A leucine on one helix of the target, a SiaC family regulatory phosphoprotein domain-containing protein from Reichenbachiella, meets the binder in two ways: its side chain offers a nonpolar surface, and its backbone offers a hydrogen bond. The binder, a 68-residue miniprotein, lays its second and third helices across this leucine and the surrounding site. All structures and effects on binding described here are computed, and none has been measured.

Target sequence: MEKFLSTPSHTTPYIYFNPEDELLEMKGNSTLVNAREVFGELYQALGNFKKSIYPKLQVNIQLDYFNTSTYKCLLETMIYLKEMKSAGKSIVVNWYYSMEDEDALEQGEDIAQLSGMHLNLVGV

Starting binder sequence: PPTPEEYAERFQRIVALIEDKGMPPEEGVALLNDFYGEIFHSGNAPEELFDQVLALMEELLAEVKAAR

Folding the sequences together gives this model.
Amino acid sequence: MEKFLSTPSHTTPYIYFNPEDELLEMKGNSTLVNAREVFGELYQALGNFKKSIYPKLQVNIQLDYFNTSTYKCLLETMIYLKEMKSAGKSIVVNWYYSMEDEDALEQGEDIAQLSGMHLNLVGV
Amino acid sequence: PPTPEEYAERFQRIVALIEDKGMPPEEGVALLNDFYGEIFHSGNAPEELFDQVLALMEELLAEVKAAR
Repeated sequence: MEKFLSTPSHTTPYIYFNPEDELLEMKGNSTLVNAREVFGELYQALGNFKKSIYPKLQVNIQLDYFNTSTYKCLLETMIYLKEMKSAGKSIVVNWYYSMEDEDALEQGEDIAQLSGMHLNLVGV
Repeated sequence: PPTPEEYAERFQRIVALIEDKGMPPEEGVALLNDFYGEIFHSGNAPEELFDQVLALMEELLAEVKAAR
């Protein structure tokens, strides 16, 4: 089953997707100028997952900072996950934010409302 | 599959629908969400269209927040 790994760097977040682990995880910071160049590979793997027999996915997102390019890709990711959930997969999304960062909480709320995907907003 | 121009025309019809029906902003966001997903999966929409759809969705979201 197609997997995806983005190795963290100064501009690029850690992203791990493995359907066999039932896990999509994102951590760190993203200042990618064109985040779709990285997220596009994730979307291809997610497309194969959507068509597969794998019934569930846990999604954990803990990005300390992300720019507008990444914000768009996160929204697109959540729209895709909502589509999978509507098609019968069990998708759980945990959005981790620093309790000292009120903007990060609001960004999670906005993405949830814009995408229609339910997010568990978890203060840390 | 629809051309980039056909997607742009469909967006304008969606905008008119939202305005003409007096659609609650939450319903407008949902309608635009569905359209965004469609153009995302097509791979054939102009890049500017994504920004235009998102900008309108955020404008409607601001209306939702102001009413609360």

The leucine is target L114. Each round makes one or two substitutions in the reference, the best binder up to that point.

## Round 1: M57S

M57S gives a predicted loss. Methionine on helix 3 rests against target L114, which serine hardly reaches, and binder N33 also loses its hydrogen bond to the L114 backbone. A small polar side chain probably covers the leucine too poorly.

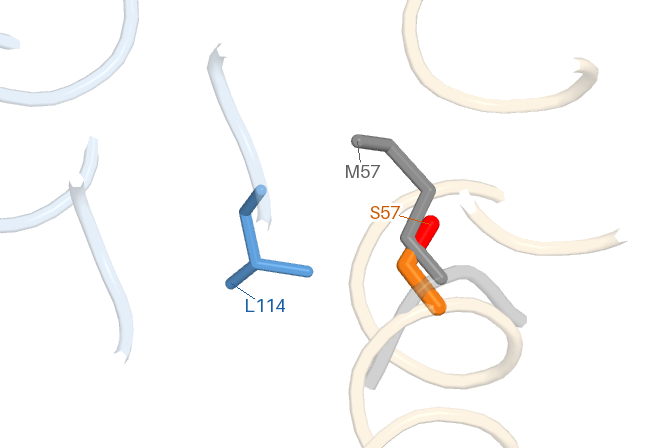
M57S beside target L114, with the old side chain gray, the new one orange and the target blue. In every panel, a dashed line is a polar contact in that particular model; the description keeps to bonds found in a majority of the models.

## Round 2: Y36H

Y36H leaves predicted binding about level, so the reference stands. On helix 2, histidine reproduces tyrosine's hydrogen bond to target E76 and its packing against E76 and I79. Although neighboring contacts shift, one polar aromatic ring seems able to replace another.

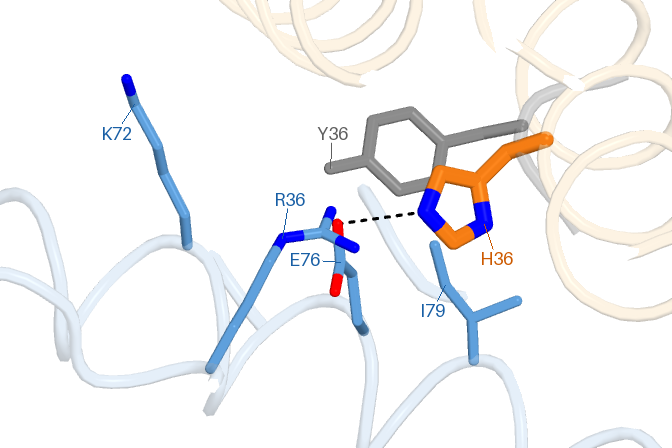
Y36H with target R36, K72, E76 and I79.

## Round 3: F40L

F40L brings a predicted gain and enters the reference. Phenylalanine on helix 2 touches target Y43, E76 and Y80, while leucine retains only E76 and Y80. The smaller side chain may fit more easily, but the contacts do not explain the gain.

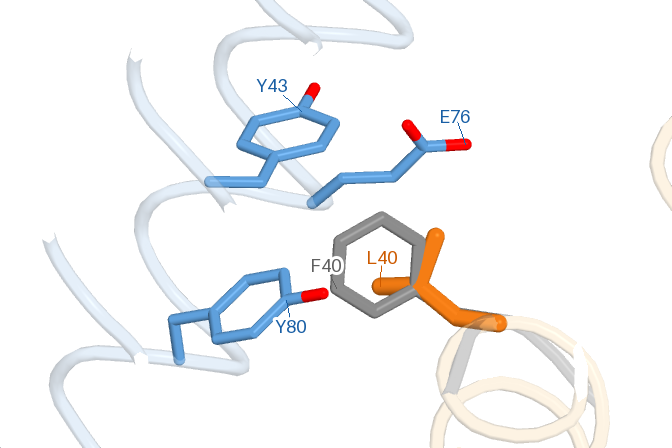
F40L with target Y43, E76 and Y80.

## Round 4: Y36L

A large predicted loss follows Y36L. Leucine still meets target I79 but cannot hydrogen-bond to E76. Despite new contacts elsewhere, binder L40 leaves target Y80 and binder E47 loses its salt bridge to target R36. The polar ring may help position the wider interface.

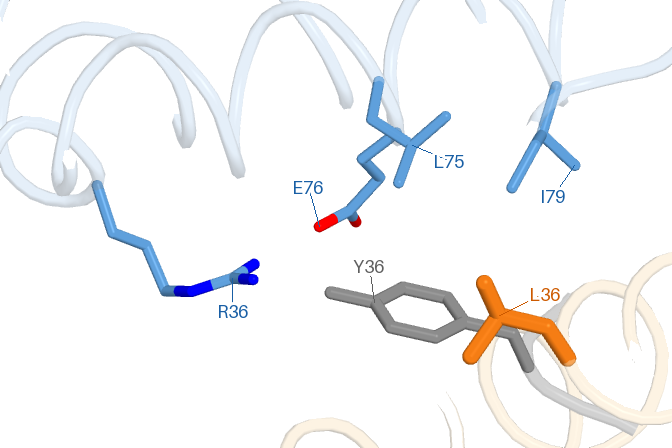
Y36L with target R36, L75, E76 and I79.

## Round 5: Y36R

Y36R produces a large predicted loss, and the binder can no longer be placed reliably. Arginine could in principle pair with target E76, so a hydrogen-bond donor alone seems insufficient without a ring to lie against E76 and I79.

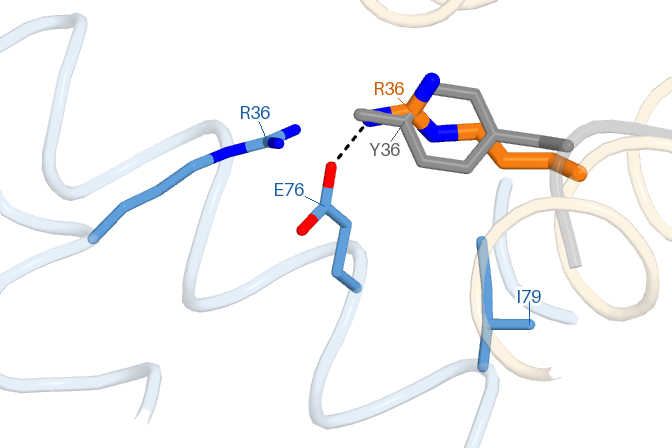
Y36R with target R36, E76 and I79.

## Round 6: E47P and D51R

Together, E47P and D51R cause a large predicted loss. The original helix 3 acids form salt bridges with target R36 and K72, respectively, and neither replacement keeps a lasting contact. Proline may disturb the helix and arginine may repel this basic patch, but their effects cannot be separated.

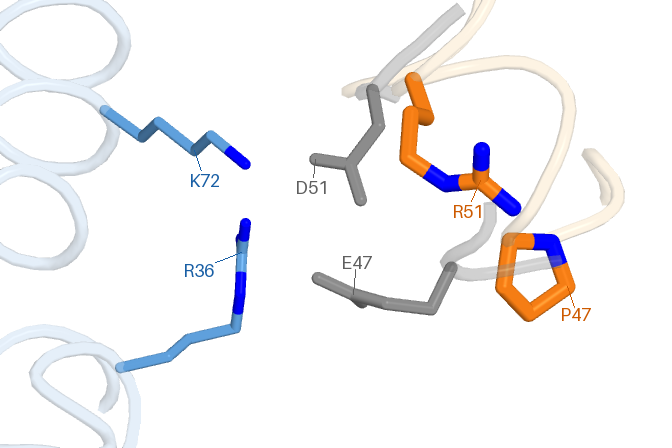
E47P and D51R with target R36 and K72.

## Round 7: V29E

For V29E, the predicted loss is large. Valine on helix 2 sits against target L114, whereas glutamate hydrogen-bonds to target Q113 instead. The polar contact apparently cannot repay the lost hydrophobic packing.

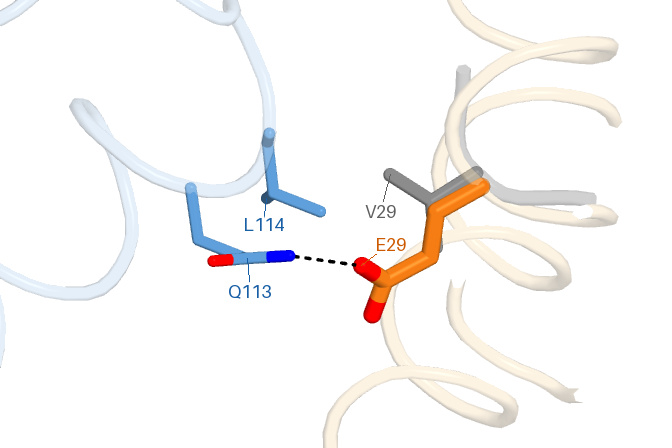
V29E with target Q113 and L114.

## Round 8: D51Q and K65Y

Combining D51Q with K65Y leads to a large predicted loss and an uncertain binding geometry. In the reference, D51 pairs with target K72, and K65 with target E106 and D110. Removing these charges plausibly loosens helix 3, though neither substitution can be blamed individually.

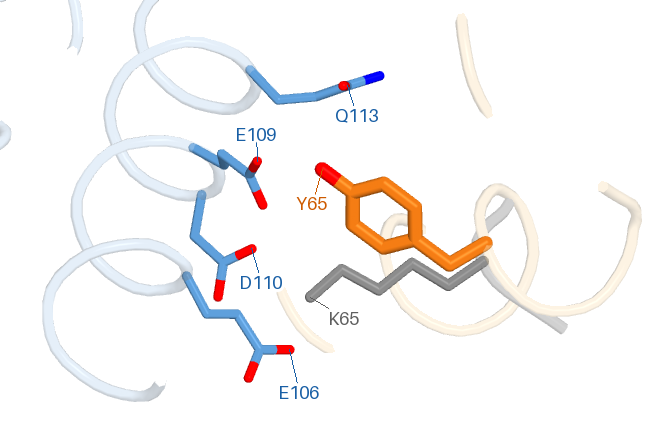
K65Y, laid onto the earlier design's pose, with target E106, E109, D110 and Q113.

## Round 9: L61F

L61F incurs a large predicted loss. Like leucine, phenylalanine on helix 3 touches target D110, Q113 and L114, but binder V29 loses its hold on L114 while new hydrogen bonds form elsewhere. The bulkier ring may disturb the packing around that leucine.

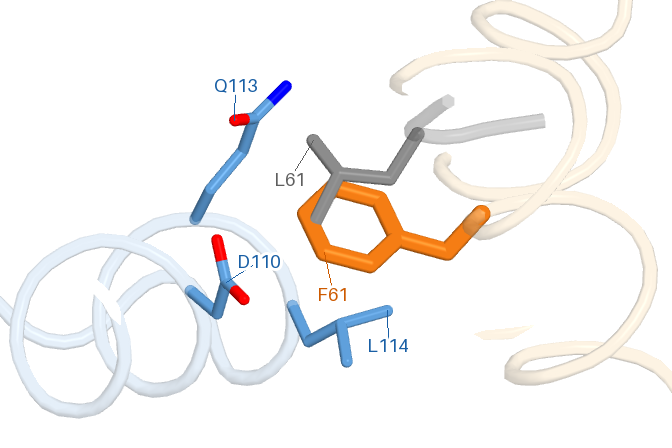
L61F with target D110, Q113 and L114.

## Round 10: V29F

V29F results in a large predicted loss. No dependable arrangement of the complex emerges, so the new contacts are unknown. Phenylalanine is hydrophobic but may be too large for valine's place beside target L114.

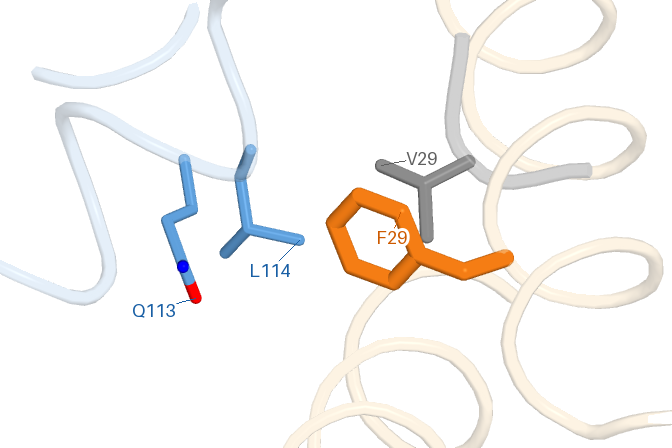
V29F with target Q113 and L114.

## Round 11: N33L

The outcome of N33L is a predicted loss. Asparagine on helix 2 hydrogen-bonds to the backbone of target L114 and S115. Leucine lies against both, and against target I79, but probably leaves those backbone groups without a polar partner.

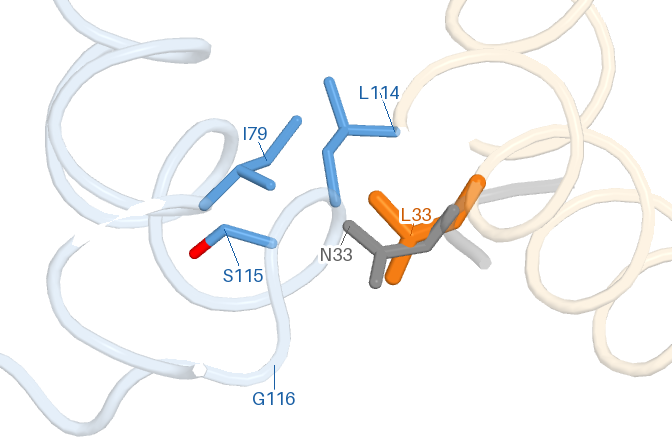
N33L with target I79, L114, S115 and G116.

## Round 12: N33Y

N33Y carries a large predicted loss and leaves the binder's placement in doubt. Tyrosine can donate a hydrogen bond, but is presumably too long to meet the backbone of target L114 and S115 as asparagine does.

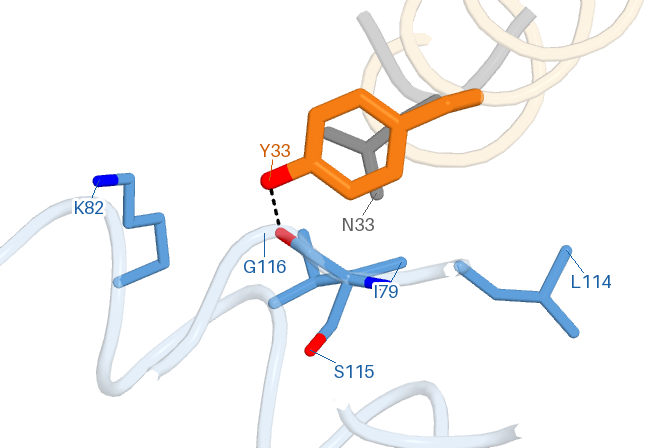
N33Y with target I79, K82, L114, S115 and G116.

## Round 13: H41D

With H41D comes a large predicted loss. Histidine on helix 2 leans on target Y80 and E83 and hydrogen-bonds to E83. Aspartate finds a salt bridge with target K50 but brings negative charge near E83, and repulsion and lost packing likely outweigh the new pair.

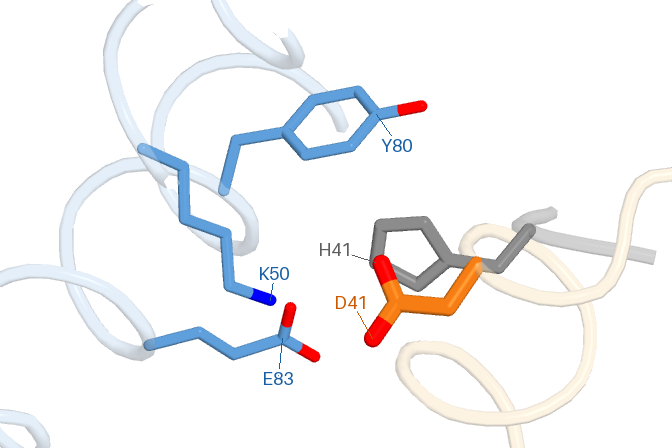
H41D with target K50, Y80 and E83.

## Round 14: V29Y

V29Y gives a large predicted loss, with no trustworthy model of the complex. As with phenylalanine, the likely difficulty is fitting a ring where valine meets target L114.

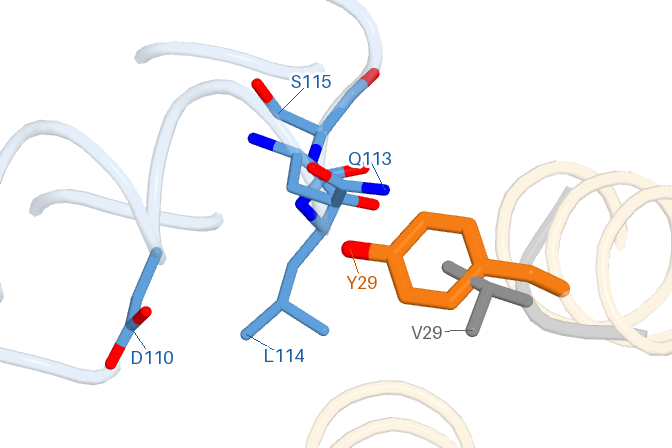
V29Y, laid onto the earlier design's pose, with target D110, Q113, L114 and S115.

## Round 15: V29I and E58K

V29I and E58K jointly yield a predicted gain, and both join the reference. Isoleucine preserves valine's contact with target L114. On helix 3, glutamate only grazes target Y71 and L114, whereas lysine settles against Y71. Binder E47 also acquires a salt bridge to target K72. Better packing at either substituted position could account for the gain.

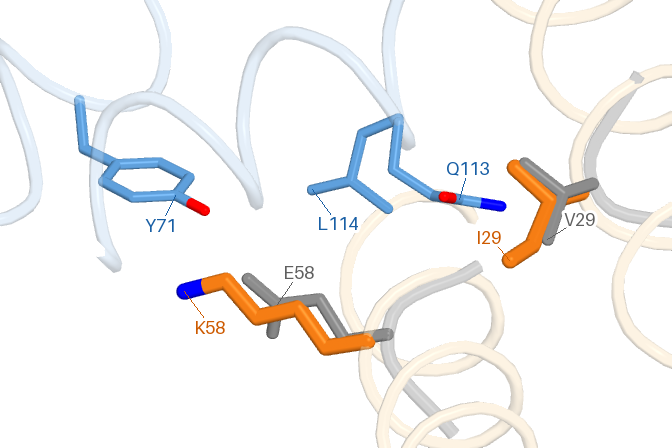
V29I and E58K with target Y71, Q113 and L114.

## Round 16: E47D

E47D is predicted to be roughly neutral and is not carried forward. The shorter acid keeps the salt bridge to target R36 and gives up the one to target K72. The latter may add little, perhaps because binder D51 already pairs with that lysine.

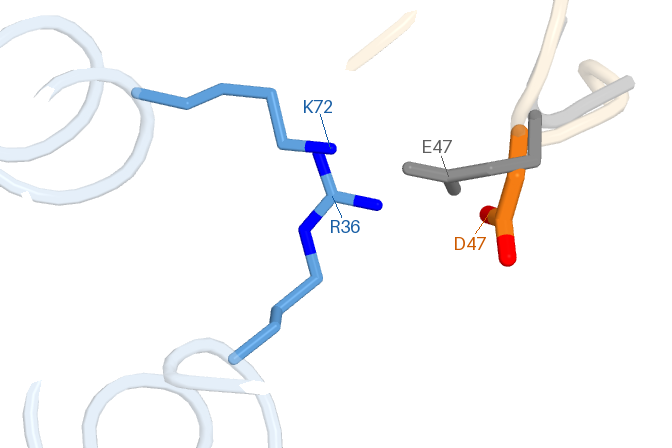
E47D with target R36 and K72.

## Round 17: Y36W

Y36W delivers a predicted gain and becomes part of the reference. Tryptophan keeps the hydrogen bond to target E76 and the packing against E76 and I79, while extending to K72 and L75. Elsewhere, binder L54 reaches target Y71, and binder N33 loses its bond to the target S115 backbone. The broader ring probably fills the site better while retaining a donor.

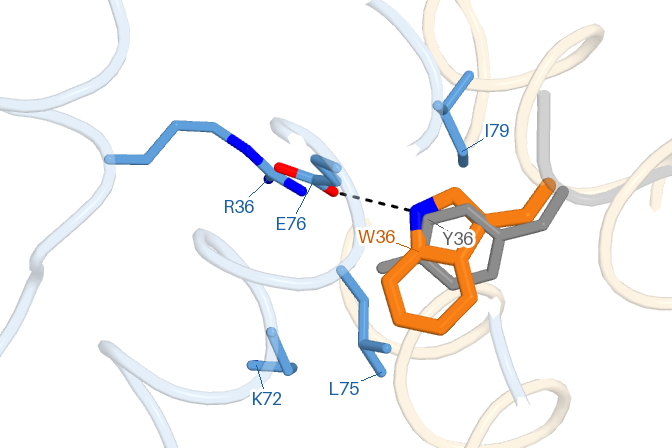
Y36W with target R36, K72, L75, E76 and I79.

## Round 18: M57I

A large predicted loss accompanies M57I, and the binder's position is unresolved. Isoleucine branches near the backbone and may not fit where flexible methionine reaches target L114, so hydrophobicity alone appears insufficient.

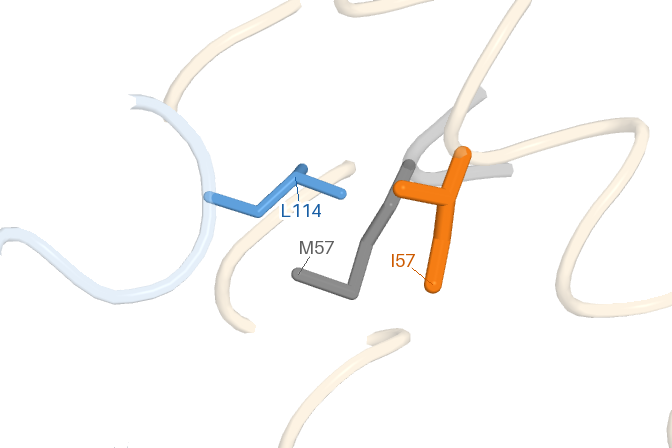
M57I with target L114.

## Round 19: W36A

W36A causes a large predicted loss. Of tryptophan's contacts with target K72, L75, E76 and I79, only a faint touch on I79 survives. Although some contacts form elsewhere, binder L40 leaves target Y80 and binder E47 loses its salt bridges, again suggesting that the ring supports its neighbors.

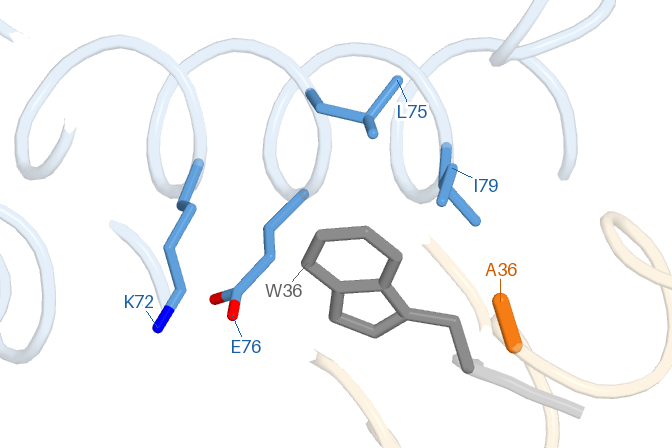
W36A with target K72, L75, E76 and I79.

## What the target favors

The best design overall carries V29I, Y36W, F40L and E58K, with a large predicted gain over the start and a confidently modelled interface.

Final binder sequence: PPTPEEYAERFQRIVALIEDKGMPPEEGIALLNDFWGEILHSGNAPEELFDQVLALMKELLAEVKAAR

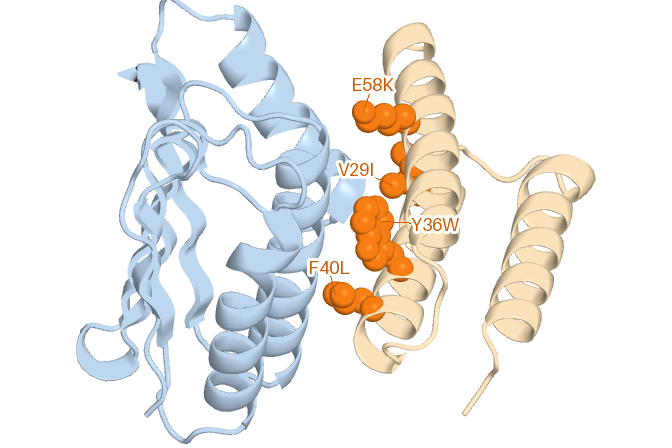
The final complex, with the target pale blue, the binder pale orange and side chains that differ from the start as orange spheres.

The predictions favor an aromatic hydrogen-bond donor at binder position 36, facing target E76 and I79. Tryptophan does best and histidine roughly matches tyrosine, while leucine, arginine and alanine fare far worse. Further along helix 2, leucine is preferred to phenylalanine at 40, and histidine to aspartate at 41, beside target E83.

Around target L114, the predictions favor nonpolar side chains of particular shapes: isoleucine or valine at binder position 29, methionine at 57 and leucine at 61, with asparagine at 33 to bond to the target backbone. They disfavor aromatic rings at 29, 33 and 61, glutamate at 29, leucine at 33, and serine or isoleucine at 57.

Along helix 3, the favored designs complement the target's charges. Acids at binder positions 47 and 51 face target R36 and K72, with either acid serving at 47, and lysine at 65 faces target E106 and D110. Between them, lysine at 58 rests on target Y71. Because this evidence comes mostly from paired substitutions, the predictions support keeping the pattern as a whole and avoiding changes that remove or reverse its paired charges.